# Mutating an antibody Fv against FliG

The target was the bacterial flagellar motor switch protein FliG: MFEDIVKLSNIALQRTLKEVDNDVLTMALKGTNEEISNKINANISKRLQELIKENMEYMGPVRVRDVEQAQQKIVNVIRKLEDEGEIEISRGGTDEEFVV

The starting Fv, numbered sequentially along each chain, was: VH: EVQLVESGGGLVQPGGSLRLSCAASGFKSNFSFVHWVRQAPGKGLEWVASIFLAIGSTYYADSVKGRFTISADTSKNTAYLQMNSLRAEDTAVYYCARELIWHSPSEDGGINYWGQGTLVTVSS VL: DIQMTQSPSSLSASVGDRVTITCRASQDIENALAWYQQKPGKAPKLLIYSASTLESGVPSRFSGSRSGTDFTLTISSLQPEDFATYYCQQLDYDYETLTFGQGTKVEIK

Predicted structure:
């Protein structure tokens, strides 16, 4: 579910991240793979990238449940924005295969 | 509602010390900076020091390094500027200001909230 | 360190005039520049961040632009409440330092 964030357009992701607290984003990114981290970093400012990195290092080890809760908050924002028509999930190729 | 209130300014002799406080209310996140910015009489704005509240990282202008210490007590929503070895050129209005980082997945920018300022006068 | 050269240091203008204030950075700072308004005896007020984005509640007669390392604040039609001193400010990402321009005083003609 959260892993599907890499499938969002840059515009949709940037719109989503405007609704997400940076503390939540930092927690959600703990221990994520490079594909997710690269997608997020390409869609935020350089200053925010550096501050998130520093905050992650400061936090040290965290509970997996706390990471999952933060990720679920972001997924909920994506669903809300799609339901409100604020973002669109692009369909490419075989469009019927794309879900959020 | 968001507010910043400075206190602790006053008259002090050269070589003396003074501690400024910045009480904040209405802020939800420590993912932000507190800045101290000063303005000498009839002069422009000069950045003094910053603290990133989430982890406590501190930054100082060269003119105050080793003499000033910025700190924060996030449980009291209050930041401090301890000023030691004060000099006449430190005479200024000192503003507390807060920069929120959540504003931008796109680009960085400005200091959103400012206090009213507190006057520090260093004079014999 | 990054130096900010702000010009002019002062100008006189009438209500309704178009006013332009410039800041030049000594090196590339991308869009990491803000503009502030300060009236006598008051704290600075953020007008524009990220070079061109208006802060909430700022009138649309204010605009900012960037061309390379040159940044411009424009007031399209000066109002009586716009007589103030204006400052640019940059953030040095690498060292987490801030630098203000010297200021531009806008006075009634």

All structures and binding effects here came from computation, and none was measured.

## CDR-H2 and CDR-H3

The first candidate carried VH I55F in CDR-H2, where the isoleucine packed against target E54, N55 and Y58. Predicted affinity was far lower, and the starting design remained the current lead. No reliable binding pose emerged, possibly because the ring was too bulky for this stretch of helix.

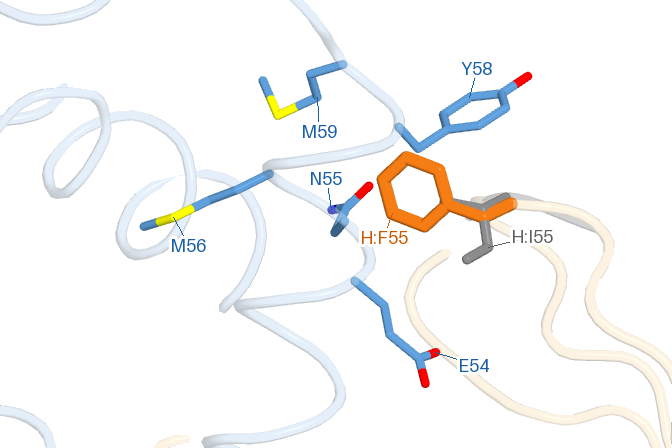
VH I55F laid onto the earlier pose near target E54, N55 and Y58, with the old side chain gray, the new one orange and target residues blue. These views use one predicted model apiece and draw its polar contacts as dashes; the text goes by what most predictions agree on, which may be fewer bonds.

VH H103S replaced a CDR-H3 histidine that had no consistent contact with FliG. This candidate was expected to be a stronger binder and became the current lead. The serine lay against target L17 and hydrogen-bonded to N22, although VH S29 lost its hydrogen bond to target D23. A small hydroxyl side chain probably fitted where the imidazole could not settle.

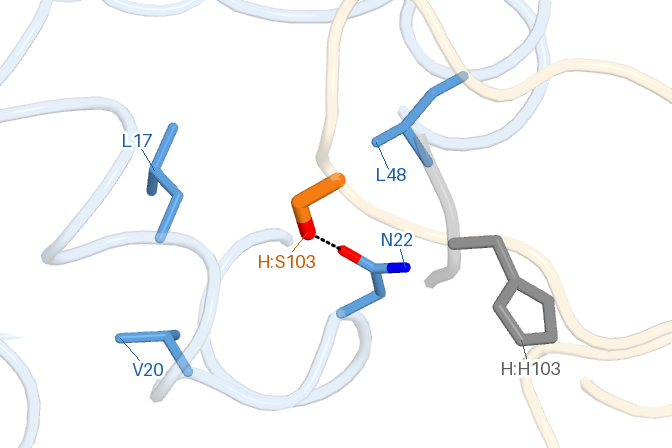
VH H103S near target L17, V20, N22 and L48, with the old binder laid onto the new pose.

## Around target R47

VL Y93R and VL E96M were made together in CDR-L3, where the tyrosine packed against target R47 and the glutamate formed a salt bridge with it. Predicted affinity was lower than for the current lead. The new arginine found no stable partner, and the methionine touched R47 without pairing its charge. A more positive loop plausibly suited R47 less well, but the two effects could not be separated.

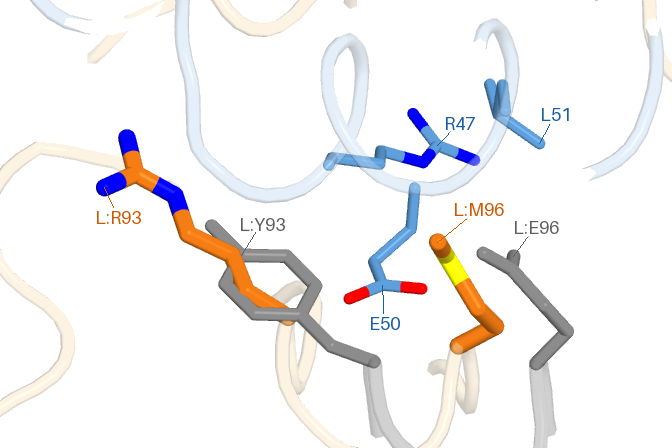
VL Y93R and E96M with target R47, E50 and L51.

VH E99D shortened a CDR-H3 residue that also formed a salt bridge with target R47. The result was expected to be a weaker binder. The aspartate kept the bridge, while VH S103 traded its hydrogen bond to target N22 for one to the L17 backbone. Reaching R47 with a shorter side chain may have shifted the loop.

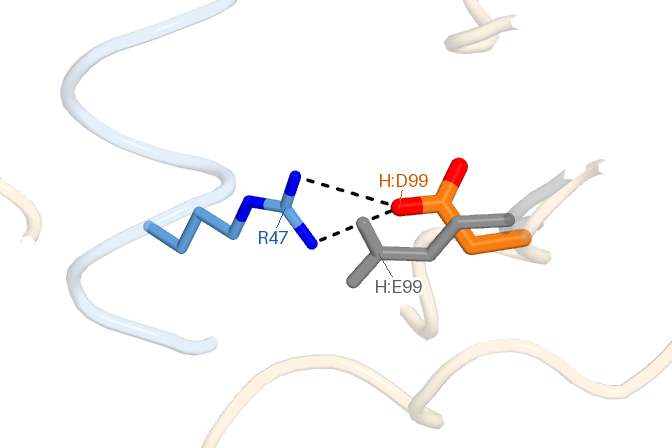
VH E99D with target R47.

## CDR-H2 and CDR-H1

VH Y59W enlarged a CDR-H2 residue that made no lasting contact with the target. Predicted affinity came out lower. The tryptophan did not engage FliG either, so the contacts offered no explanation.

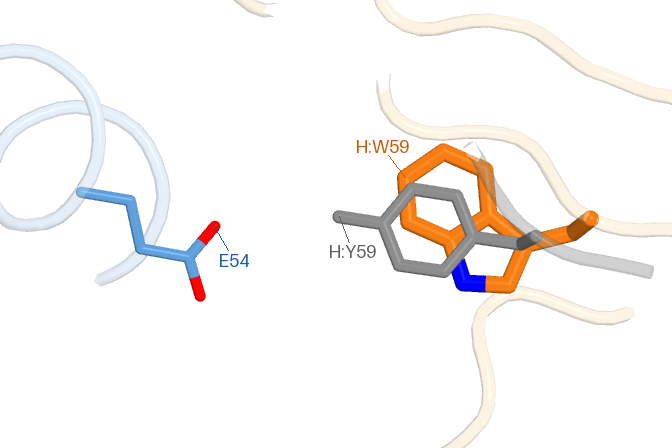
VH Y59W with target E54.

In the same loop, VH F52I replaced a ring that rested on target L51. This candidate was expected to be a far weaker binder, and it could not be placed reliably on FliG. Hydrophobicity alone seemed insufficient here, and the broad, flat face of phenylalanine may have been needed to cover the leucine.

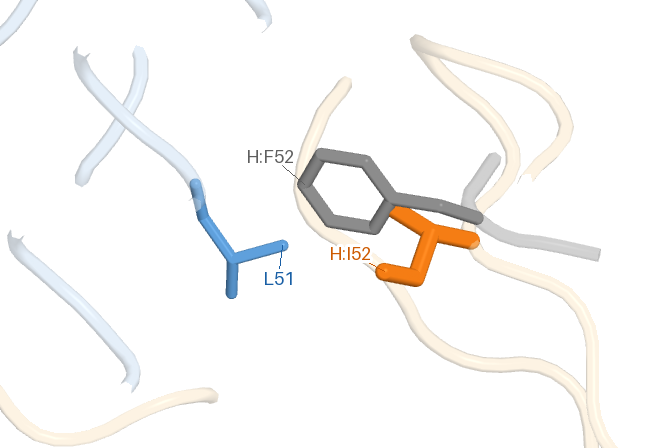
VH F52I with target L51.

VH S29N altered a CDR-H1 serine that only grazed target D23 in the current lead. Predicted affinity was lower. The asparagine made equally little contact, and VH S103 gained a hydrogen bond to the target L17 backbone. Neither observation accounted for the decline.

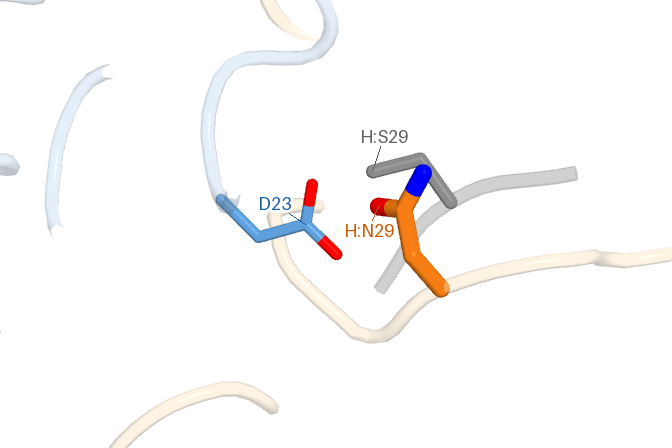
VH S29N with target D23.

## The VH loops and VL L91

The next candidate combined VH S103G with VL L91G. The serine had contacted target L17 and N22, and the CDR-L3 leucine had packed against target R47. The pair was expected to give a weaker binder. VH G103 merely skimmed the surface, and VL G91 lost hold of R47. VH E107 gained a salt bridge to target K18, but VL E96 lost its bridge to R47 and VH P105 left target Q14. Missing side chains or added flexibility at either site could have been responsible.

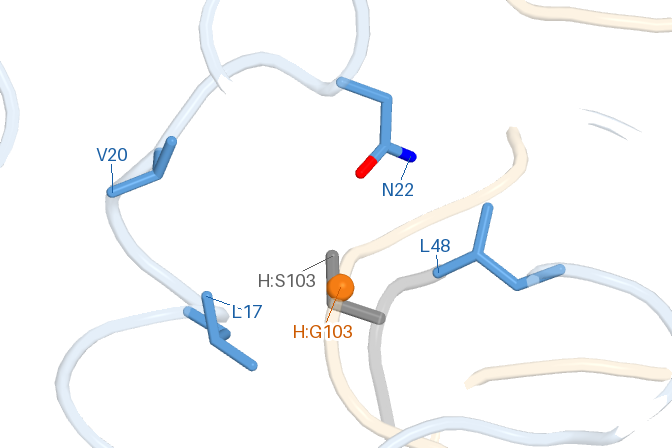
VH S103G with target L17, V20, N22 and L48.

VH I55Q was paired with VL L91E, replacing an isoleucine against target N55 and Y58 and the leucine against target R47. Predicted affinity was far lower, with no dependable pose. Both mutations put longer polar side chains at packing sites, which may have outweighed any attraction between glutamate and R47. Neither could be blamed individually.

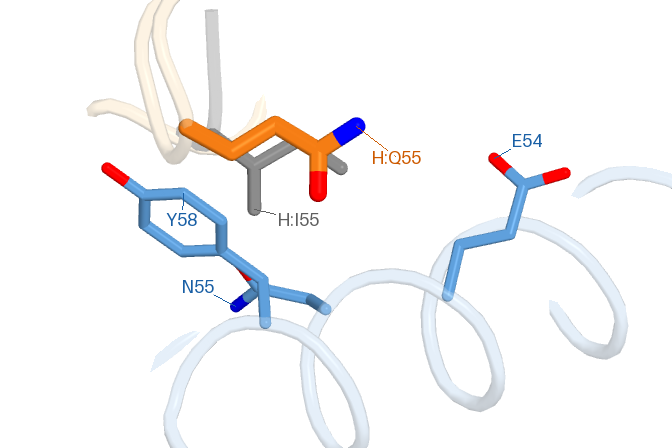
VH I55Q with target E54, N55 and Y58.

VH N30P introduced proline at a CDR-H1 position with no persistent target contact. The candidate was expected to be a weaker binder. Both the proline and VH F31 now packed against target D23, so added contact did not guarantee a gain. Proline may have strained the loop or crowded the aspartate without offering a hydrogen bond.

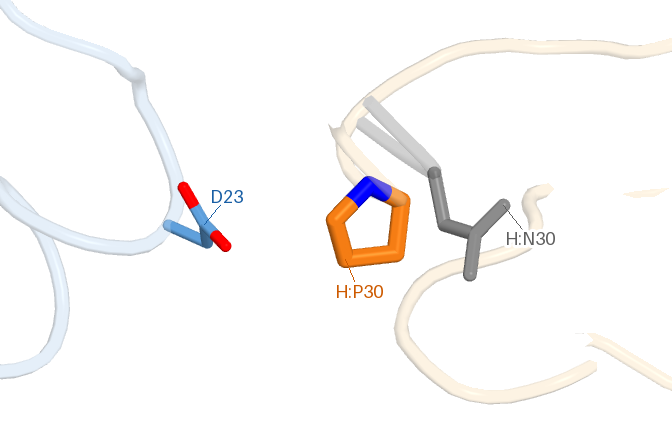
VH N30P with target D23.

VH I55T changed the isoleucine lying against target N55 and Y58, this time alone. Predicted affinity was higher, and the candidate became the current lead, retaining VH H103S. The threonine kept that packing and both touched and hydrogen-bonded to target E54. VH S57 also bonded to E54, and VH S29 regained its bond to target D23. Unlike phenylalanine or glutamine, threonine is compact and β-branched like isoleucine, which probably preserved the fit while supplying a donor for the carboxylate.

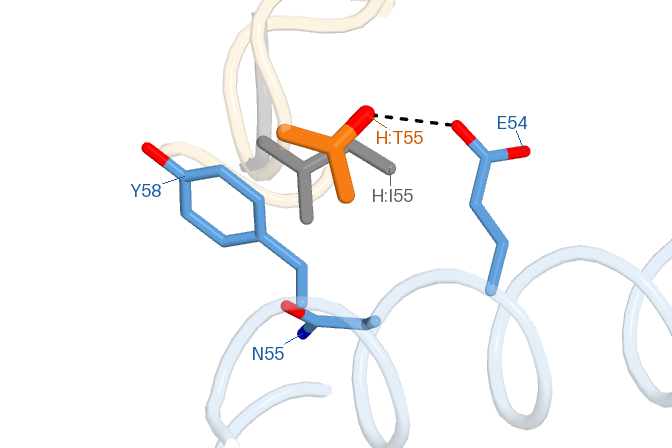
VH I55T with target E54, N55 and Y58.

## Target R47 and its neighbours

VH W102S and VL A32Y came together. The CDR-H3 tryptophan only brushed target N22 and L48, and the CDR-L1 alanine had no regular contact. This candidate was expected to be a stronger binder, and both mutations were carried into the current lead. The serine remained marginal, whereas the tyrosine packed against target R47. VH D108 gained a salt bridge to R47 and VL Y93 reached target K46, while VH F33 lost contact with R47. Better enclosure of the arginine was a plausible cause, although neither mutation was tested alone.

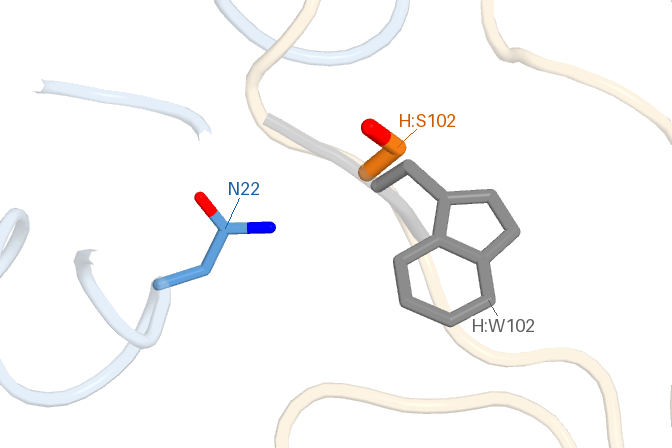
VH W102S with target N22.

VH F33G removed a CDR-H1 ring that still packed against target L51. Predicted affinity was far lower, and no trustworthy pose was found. Glycine probably left a gap in the hydrophobic cover over L51 and may also have loosened the loop.

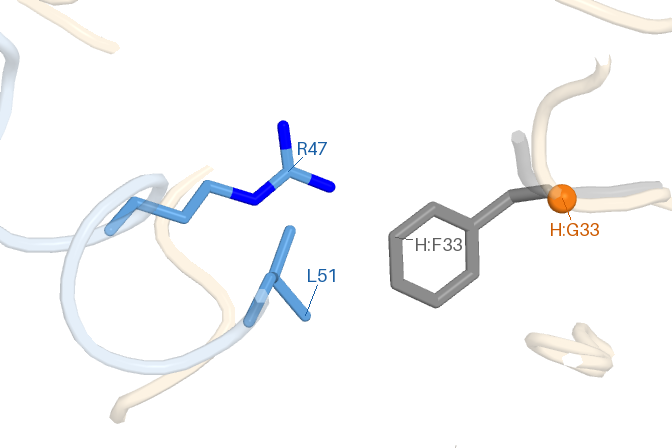
VH F33G laid onto the earlier pose near target R47 and L51.

VH D108R reversed the charge of a CDR-H3 aspartate that hydrogen-bonded to target S45 and formed a salt bridge with R47. A far weaker binder was expected. The arginine held no stable contact, and the hydrogen bonds from VH T55 to target E54 and from VH S103 to target N22 disappeared. Repulsion from R47 likely disturbed the wider interface.

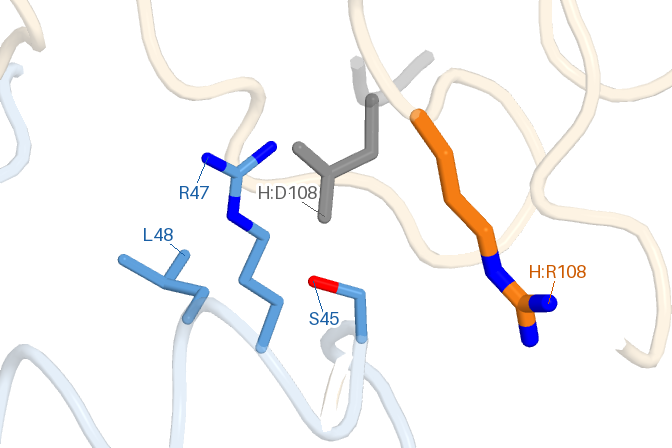
VH D108R with target S45, R47 and L48.

## The VL loops, CDR-H2 and CDR-H3

VL E55Q neutralized a CDR-L2 glutamate that did not engage FliG. Predicted affinity was essentially unchanged, and the current lead was kept. The glutamine also stayed out of contact, suggesting that this charge mattered little.

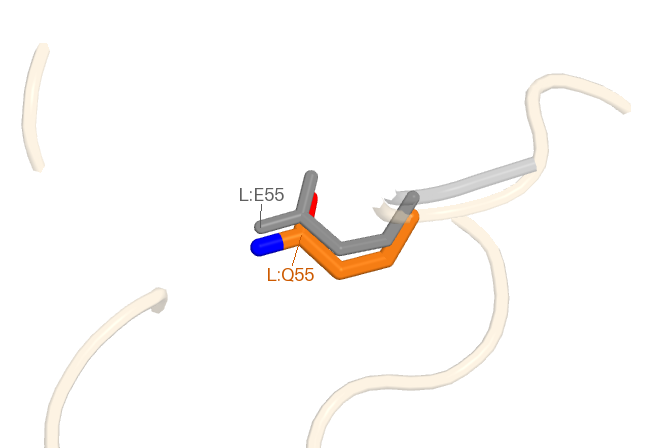
VL E55Q, with no target residue close enough to be drawn.

VL Y93E replaced the tyrosine packed against target K46 and R47. Predicted affinity stayed about level, and the mutation was not kept. The glutamate formed no lasting contact despite those basic neighbours, and VL E96 lost its salt bridge to R47. VL Y95 came to rest against target R47 and E50, perhaps compensating.

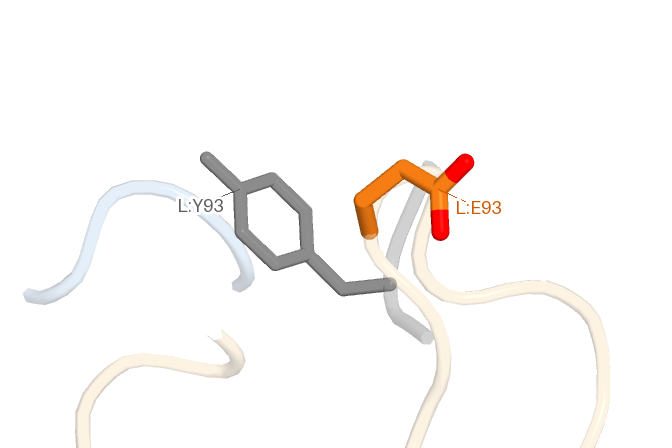
VL Y93E with the old binder laid onto the new pose and no target residue close enough to be drawn.

VH F52N was combined with VH G109S. The phenylalanine now packed against target L51 and E54, while the CDR-H3 glycine made only glancing contact with target R47. This candidate was expected to be a far weaker binder and was set aside. It had no credible pose. Loss of the ring would fit the earlier F52I result, though the serine may have contributed.

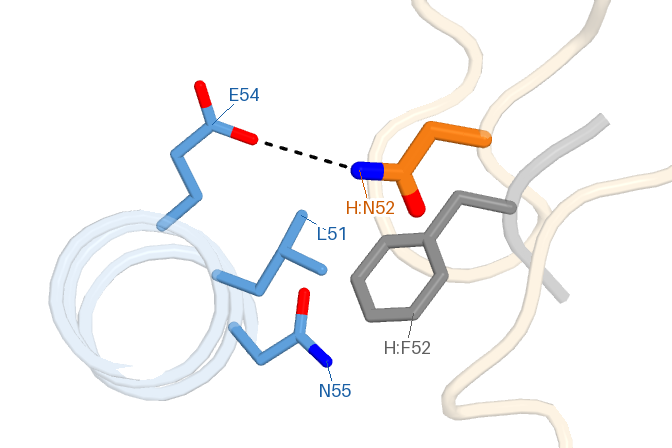
VH F52N with target L51, E54 and N55.

## The assembled interface

The best design carried VH I55T, VH W102S, VH H103S and VL A32Y, and its predicted affinity was far higher than that of the starting Fv.

Its sequence was: VH: EVQLVESGGGLVQPGGSLRLSCAASGFKSNFSFVHWVRQAPGKGLEWVASIFLATGSTYYADSVKGRFTISADTSKNTAYLQMNSLRAEDTAVYYCARELISSSPSEDGGINYWGQGTLVTVSS VL: DIQMTQSPSSLSASVGDRVTITCRASQDIENYLAWYQQKPGKAPKLLIYSASTLESGVPSRFSGSRSGTDFTLTISSLQPEDFATYYCQQLDYDYETLTFGQGTKVEIK

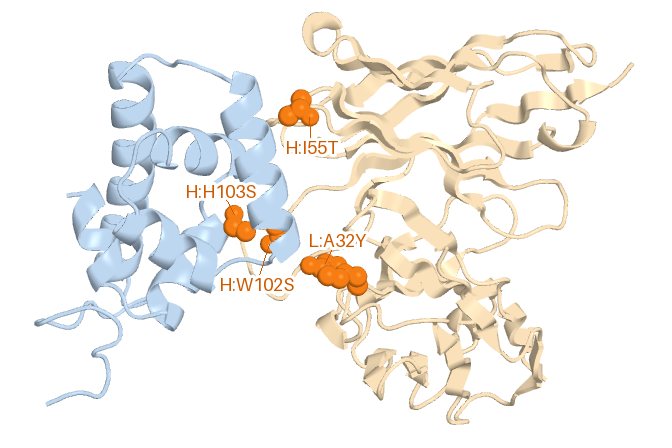
The whole final complex, with FliG pale blue, the Fv pale orange and side chains that differ from the start as orange spheres.

The predictions favored aromatic cover for target L51, supplied by VH F33 and F52. VH F31 and I101 also packed there, though neither was varied. Around target R47 they favored a mix of acidic side chains (VH E99, VH D108 and VL E96) and packing partners (VL Y32 and L91). VH E99 did better than the shorter aspartate, whereas VL Y93 could give way to glutamate with little predicted change.

On either side of this centre, small hydroxyl side chains were preferred: threonine at VH 55 against target E54, N55 and Y58, and serine at VH 103 against target L17 and N22. The predictions argued against removing the rings over L51, placing positive charge beside R47, putting a larger side chain at VH 55, or introducing proline at VH 30.